A helical surface rich in leucine, isoleucine and tryptophan, with arginine and lysine among them, poses a chemical problem: a binder has to cover nonpolar groups while accommodating the charges beside them. Here that surface belongs to a glutaredoxin from a Gammaproteobacteria bacterium, and the binder is an antibody Fv. Every structure and binding verdict below comes from computation, with no experiment behind it.

Target sequence: MEKHQLYYFSGCPYCIIVRLTLWWLGLKMPLRDILSHPENNAELIAGGGKSQVPCLRIEDDKGEVRWMYESIEIIQYLKSELS

Starting design: VH: EVQLVESGGGLIQPGGSLRLSCVVSGFTVSDHMMSWIRQAPGKGLEWVSVIGGDGLILYADSVKGRFTISRDSSQNTLYLQMNSLRAEDTAVYYCARGHQLRAAWGQGTLVTVSS VL: DIQMTQSPSPLSASVGDRVTITCQASQDIYNFLNWYQQKPGKAPKLLIHDASNLQAGVPSRFSGSGSGTDFTFTISSLQPEDIATYYCQQHYDIHWTFGGGTKVEIK

Numbering runs sequentially along each chain. Binder residues are marked VH or VL, and unmarked residues are the target's. Each variant is compared with the template, the best design so far.

## VL position 32

VL F32, in CDR-L1, rests against I75 and K79. What does F to E at position 32 do?

Predicted affinity is lower. The glutamate forms a salt bridge with K79 but gives up the packing on I75, and an ion pair probably cannot repay that lost nonpolar contact.

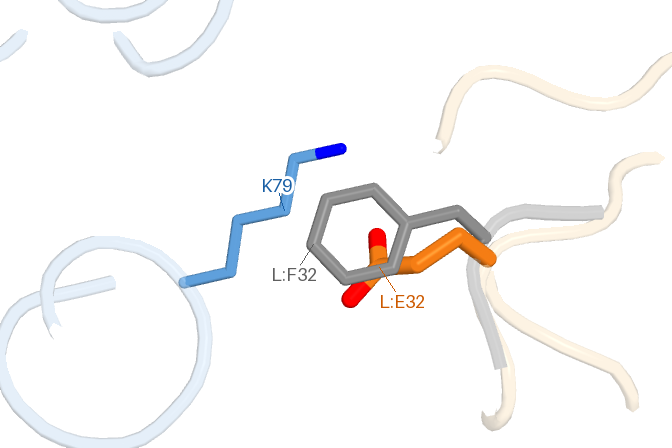
VL F to E at position 32 beside K79, with the old side chain gray, the new one orange and the target's residues blue. Here and below, any dashes link polar atoms that lie close in one sampled model; the text goes by what most predictions agree on, which may be fewer bonds.

## VL position 34

VL N34, also in CDR-L1, lies against W24. How does N to R at position 34 fare?

It is predicted to be severely deleterious, and no reliable binding arrangement emerges. A long, charged side chain may be hard to house beside this indole ring.

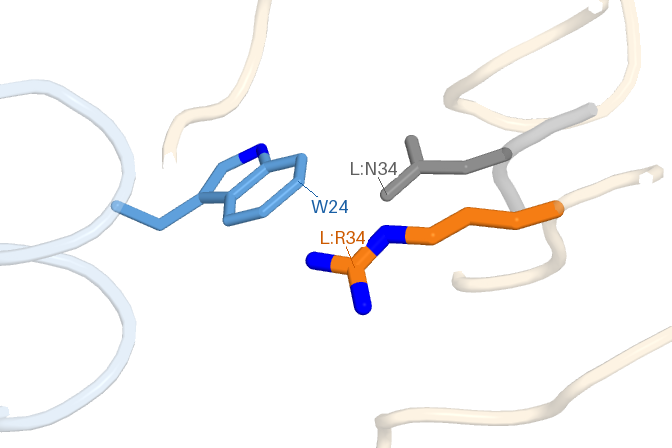
VL N to R at position 34, with W24.

## VH position 56 and VL position 34

VH L56, in CDR-H2, contacts I16, R19 and L20, while VL N34 meets W24. What follows from VH L to F at position 56 with VL N to G at position 34?

The variant is expected to be a much weaker binder, and its placement on the target is uncertain. Glycine may leave a gap beside W24, but the substitutions cannot be judged separately here.

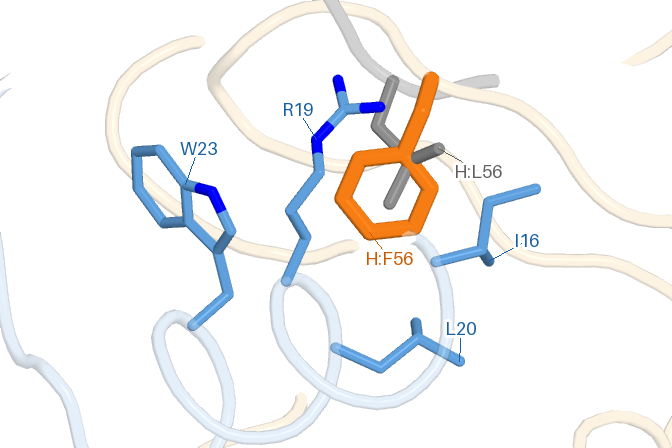
VH L to F at position 56, with I16, R19, L20 and W23.

## VL position 94

VL I94, in CDR-L3, packs against I16 and L20. What is the effect of I to S at position 94?

The modelled interaction gets stronger, and this variant becomes the template. Serine only grazes I16, I17 and L20, so the contacts do not explain the gain. Perhaps the stiff, branched isoleucine fits awkwardly here.

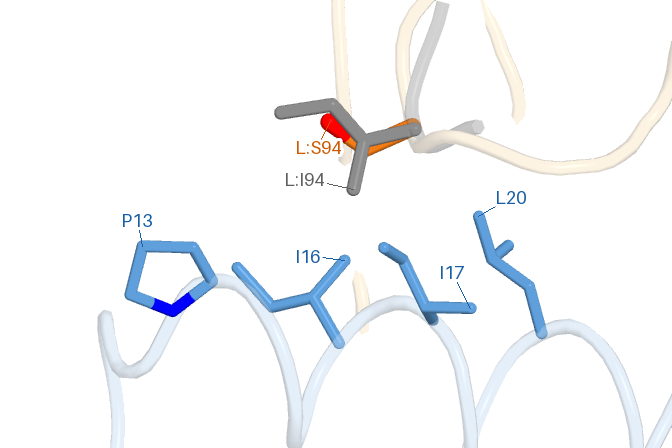
VL I to S at position 94, with I16, I17 and L20.

## VH position 52

VH G52, in CDR-H2, just brushes W23. What happens with G to L at position 52?

The substitution is predicted to be beneficial and is carried forward. Leucine packs against R19, L20 and W23, apparently filling space along the helix that glycine leaves empty. Contact with L20 also passes from VH L56 to VH M33.

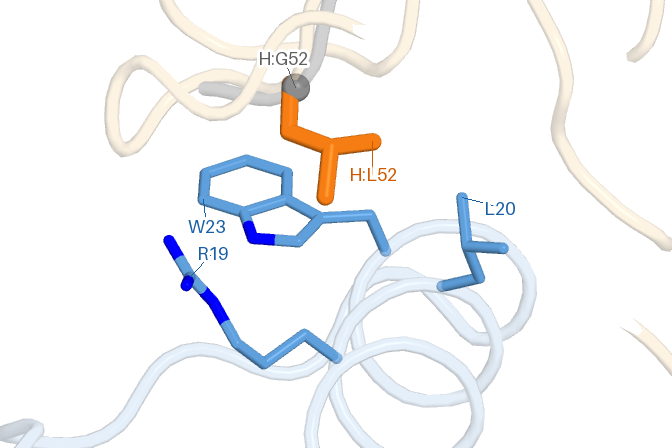
VH G to L at position 52, with R19, L20 and W23.

## VL positions 30 and 50

VL Y30, in CDR-L1, sits on I72, and VL D50, in CDR-L2, pairs with K79. How does Y to R at position 30 with D to W at position 50 compare?

Predicted affinity is higher, and both substitutions enter the template. The arginine hardly reaches I72, which VL Y92 now contacts, while the tryptophan spreads over T21, W24, L25 and K79. VL F32 loses contact with K79, and VL H91 with W24. Broad aromatic packing plausibly outweighs the lost salt bridge, though neither substitution is tested alone.

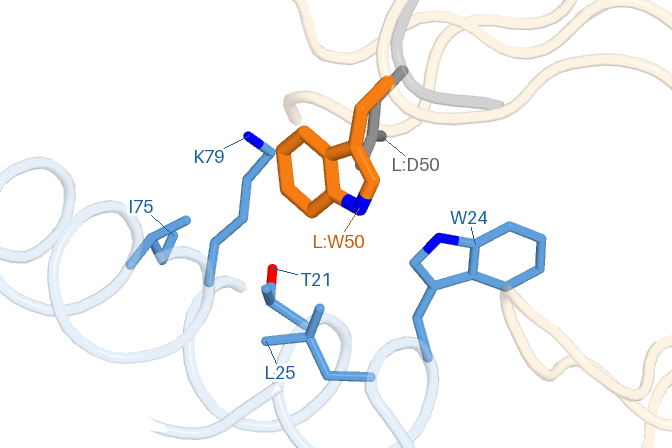
VL D to W at position 50, with T21, W24, L25, I75 and K79.

## VH positions 52 and 54

VH L52 covers R19, L20 and W23. Nearby, VH D54 forms a salt bridge with R19, hydrogen-bonds to W23 and packs against W23 and L31. What comes of L to V at position 52 with D to E at position 54?

The pair is predicted to be very harmful, leaving no dependable model of the complex. Both substitutions preserve chemical character but alter reach, so this loop may depend on exact side-chain lengths. Either could be responsible.

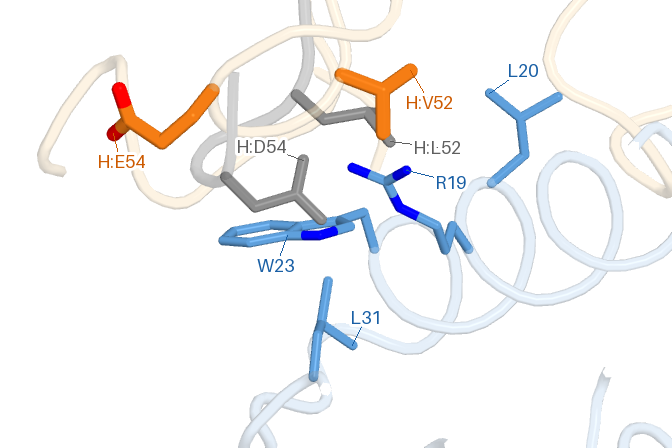
VH L to V at position 52 and D to E at position 54, laid onto the template's pose, with R19, L20, W23 and L31.

## VH position 31 and VL position 94

VH D31, in CDR-H1, makes a salt bridge with K28, and VL S94 skims I16, I17 and L20. What about VH D to Q at position 31 with VL S to K at position 94?

The combination is predicted to be neutral, so the template stays. Glutamine hydrogen-bonds to K28, and lysine leans on I16. Unless the effects cancel, K28 seems content with an uncharged polar partner.

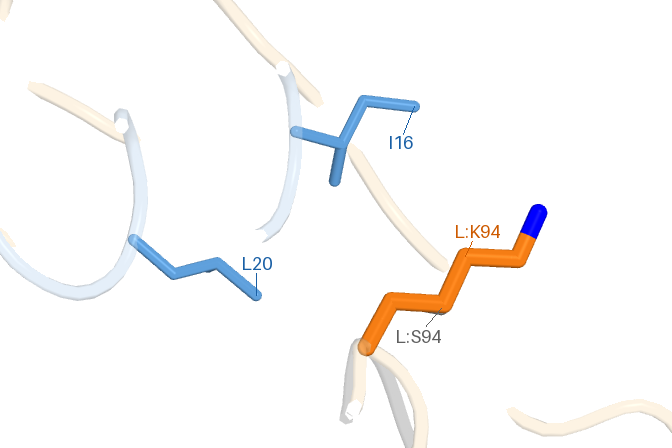
VL S to K at position 94, with I16 and L20.

## VH position 98 and VL position 34

VH G98, in CDR-H3, lightly touches W23 and W24, and VL N34 packs against W24. What results from VH G to V at position 98 with VL N to V at position 34?

Predicted affinity is about the same, and the template is kept. Both valines contact W24, as does VL H91, but VH Q100 and VL L46 stop packing on it. With other contacts also reshuffled, packing seems to be redistributed without net gain.

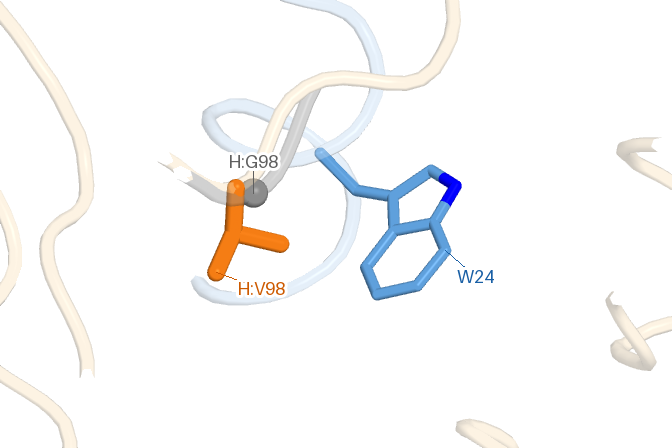
VH G to V at position 98, with W24.

## VL position 34

The template's VL N34 adjoins W24. How does N to D at position 34 fare?

The modelled interaction gets weaker. Aspartate scarcely meets W24, VL W50 leaves that ring for I75, and the salt bridge from VH D31 to K28 disappears. Since aspartate and asparagine are alike in size, charge is the likely culprit.

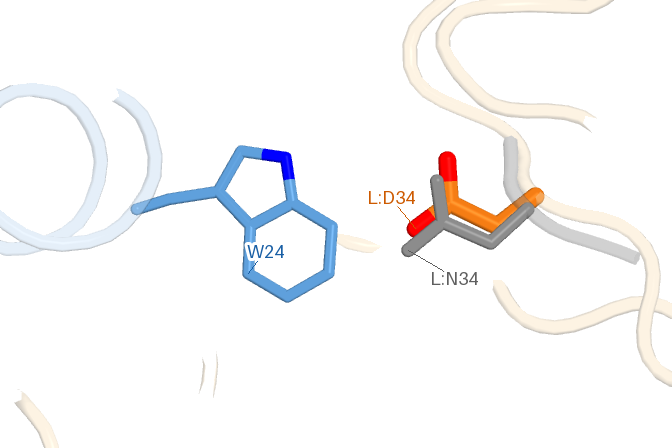
VL N to D at position 34, with W24.

## VH positions 31 and 56

VH D31 pairs with K28, while VH L56 rests on I16 and R19. What do D to W at position 31 and L to E at position 56 produce?

This variant is expected to be a far weaker binder. Tryptophan only brushes W23 and K28, and although glutamate forms a salt bridge with R19, the binder shifts. VH L52 loses R19 and L20, and VH D54 loses its hydrogen bond to W23. That disruption probably outweighs the new ion pair, though either substitution might cause it.

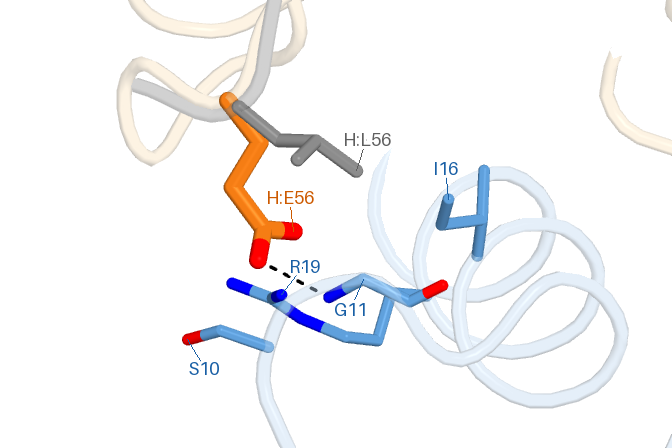
VH L to E at position 56, with the old binder laid onto the new pose, near I16 and R19.

## VH position 99

VH H99, in CDR-H3, makes only glancing contact with W24, L25 and G26. What does H to L at position 99 do?

Predicted affinity is much lower. Leucine packs against W24, but VH Q100 loses L25, VH D31 loses K28 and VH D54 loses L31. The histidine may support a loop shape on which those contacts depend.

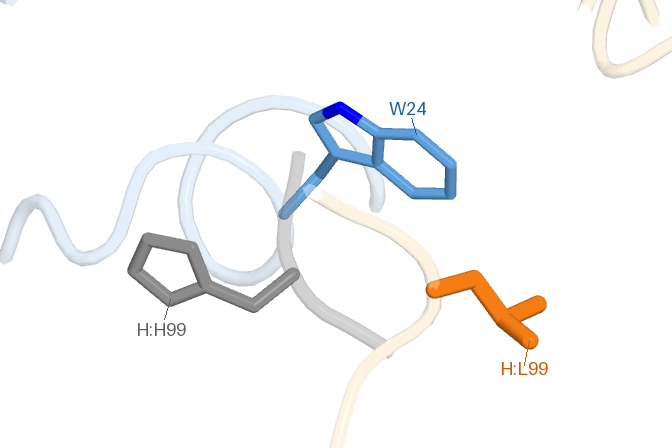
VH H to L at position 99, with the old binder laid onto the new pose, beside W24.

## VL position 32

In the current template, VL F32 contacts I75. What is the effect of F to M at position 32?

It is predicted to be harmless but no improvement, so phenylalanine remains. Methionine keeps the contact with I75, although the salt bridge from VH D31 to K28 is lost. Set beside the glutamate variant, this suggests that nonpolar character matters more here than an aromatic ring.

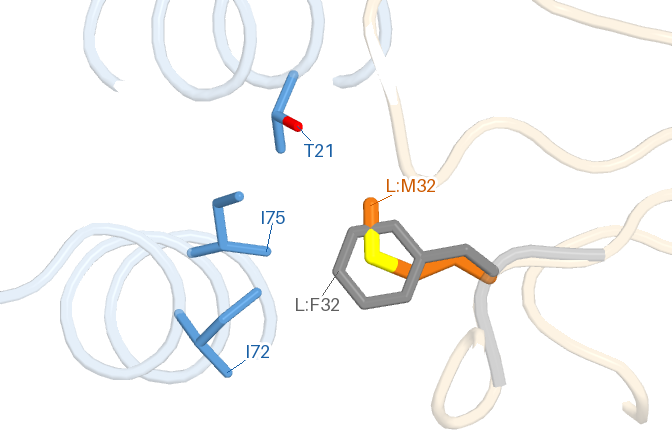
VL F to M at position 32, with T21, I72 and I75.

## VH position 53

VH G53, in CDR-H2, makes slight contact with W23. What follows from G to S at position 53?

The modelled interaction gets much weaker, with no trustworthy docked structure. Even a small side chain may crowd W23, or the loop may need backbone angles that favor glycine.

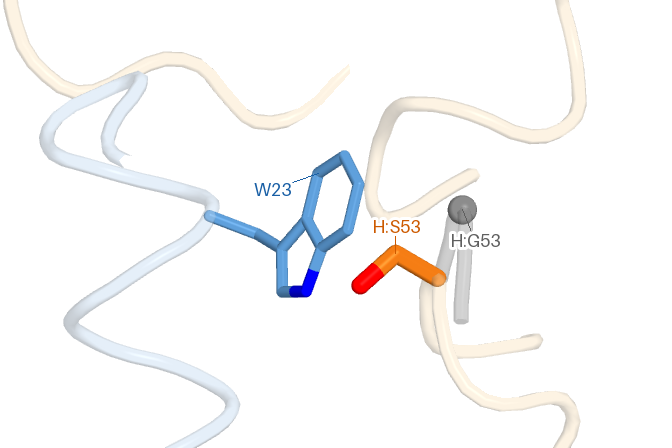
VH G to S at position 53, laid onto the template's pose, with W23.

## VH position 56 and VL position 94

VH L56 lies on I16 and R19, and VL S94 grazes I16, I17 and L20. How does VH L to F at position 56 with VL S to G at position 94 compare?

Together they are predicted to be neutral, and neither is adopted. Phenylalanine keeps the leucine's partners and glycine just reaches L20, while VH D54 loses its hydrogen bond to W23 and its contact with L31. This tolerance hints that glycine at VL position 34 causes the earlier pair's large predicted loss, though the templates differ.

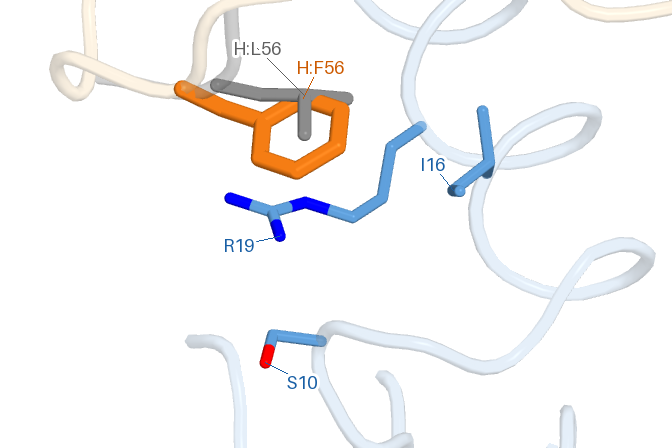
VH L to F at position 56, with S10, I16 and R19.

## VH position 58

VH L58, in CDR-H2, packs against I16 and L20. What happens with L to Y at position 58?

The substitution is predicted to be strongly deleterious. Tyrosine keeps I16 but loses L20, and contacts with K28, L31 and T21 lapse elsewhere. The larger, flat ring probably fits poorly against these aliphatic residues and nudges the whole interface.

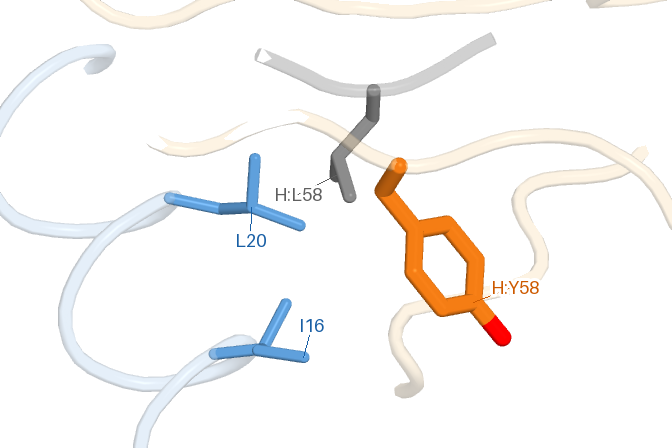
VH L to Y at position 58, with I16 and L20.

## VH position 53

VH G53 sits at the edge of W23. What comes of G to V at position 53?

Predicted affinity falls sharply, and the binder cannot be placed with confidence. Valine branches next to the backbone, which would aggravate either crowding or loop strain.

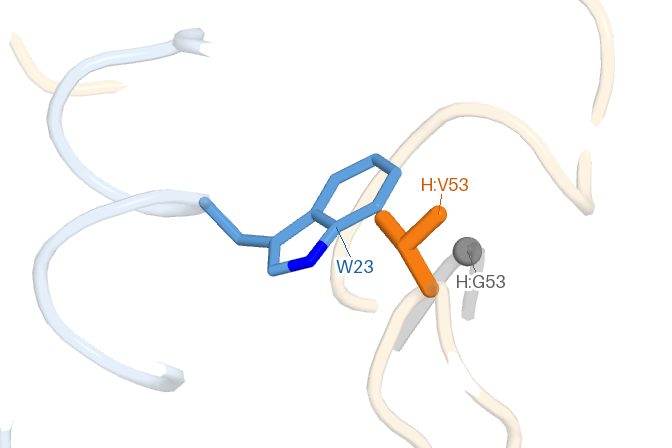
VH G to V at position 53, laid onto the template's pose, with W23.

## VH position 53

VH G53 offers W23 only a light touch. How does G to F at position 53 fare?

The variant is expected to be a much weaker binder, again without a credible bound arrangement. Polar, branched and aromatic replacements share this outcome, suggesting that the position needs glycine itself.

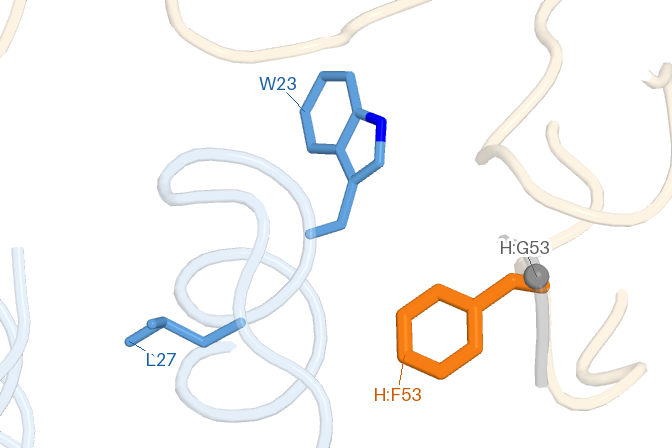
VH G to F at position 53, with W23 and L27.

## What the predictions favor

The best design combines VH G to L at position 52 with VL Y to R at position 30, D to W at position 50 and I to S at position 94. Its interface is modelled with confidence, and its predicted affinity is far higher than the starting design's.

Final design: VH: EVQLVESGGGLIQPGGSLRLSCVVSGFTVSDHMMSWIRQAPGKGLEWVSVILGDGLILYADSVKGRFTISRDSSQNTLYLQMNSLRAEDTAVYYCARGHQLRAAWGQGTLVTVSS VL: DIQMTQSPSPLSASVGDRVTITCQASQDIRNFLNWYQQKPGKAPKLLIHWASNLQAGVPSRFSGSGSGTDFTFTISSLQPEDIATYYCQQHYDSHWTFGGGTKVEIK

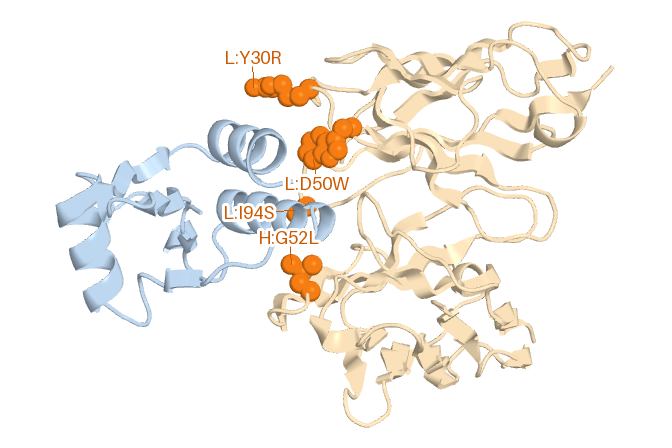
The final complex, with the target pale blue, the binder pale orange and side chains that differ from the start as orange spheres.

The predictions favor close nonpolar packing along the target's helices. On the VH side, M33 and leucines at positions 52 and 58 cover L20, with position 52 also reaching R19 and W23. VH position 56 takes leucine or, apparently, phenylalanine against I16. VH D54 supplies a short acidic partner for R19, while VH position 31 seems to need only a polar partner for K28. VH G53 and VH H99 are best kept despite their slight contacts.

W24 is surrounded by both chains, including a backbone hydrogen bond from VH Q100 and packing from VL L46, VL W50 and VL W96. Beside it, VL position 34 suits a compact, uncharged side chain. VL position 32 favors a sizeable nonpolar residue against I75, and VL position 94 does better with serine than isoleucine.

The changes to avoid are charge at VL position 34, any side chain at VH position 53, tyrosine at VH position 58, and giving up nonpolar packing to gain a salt bridge.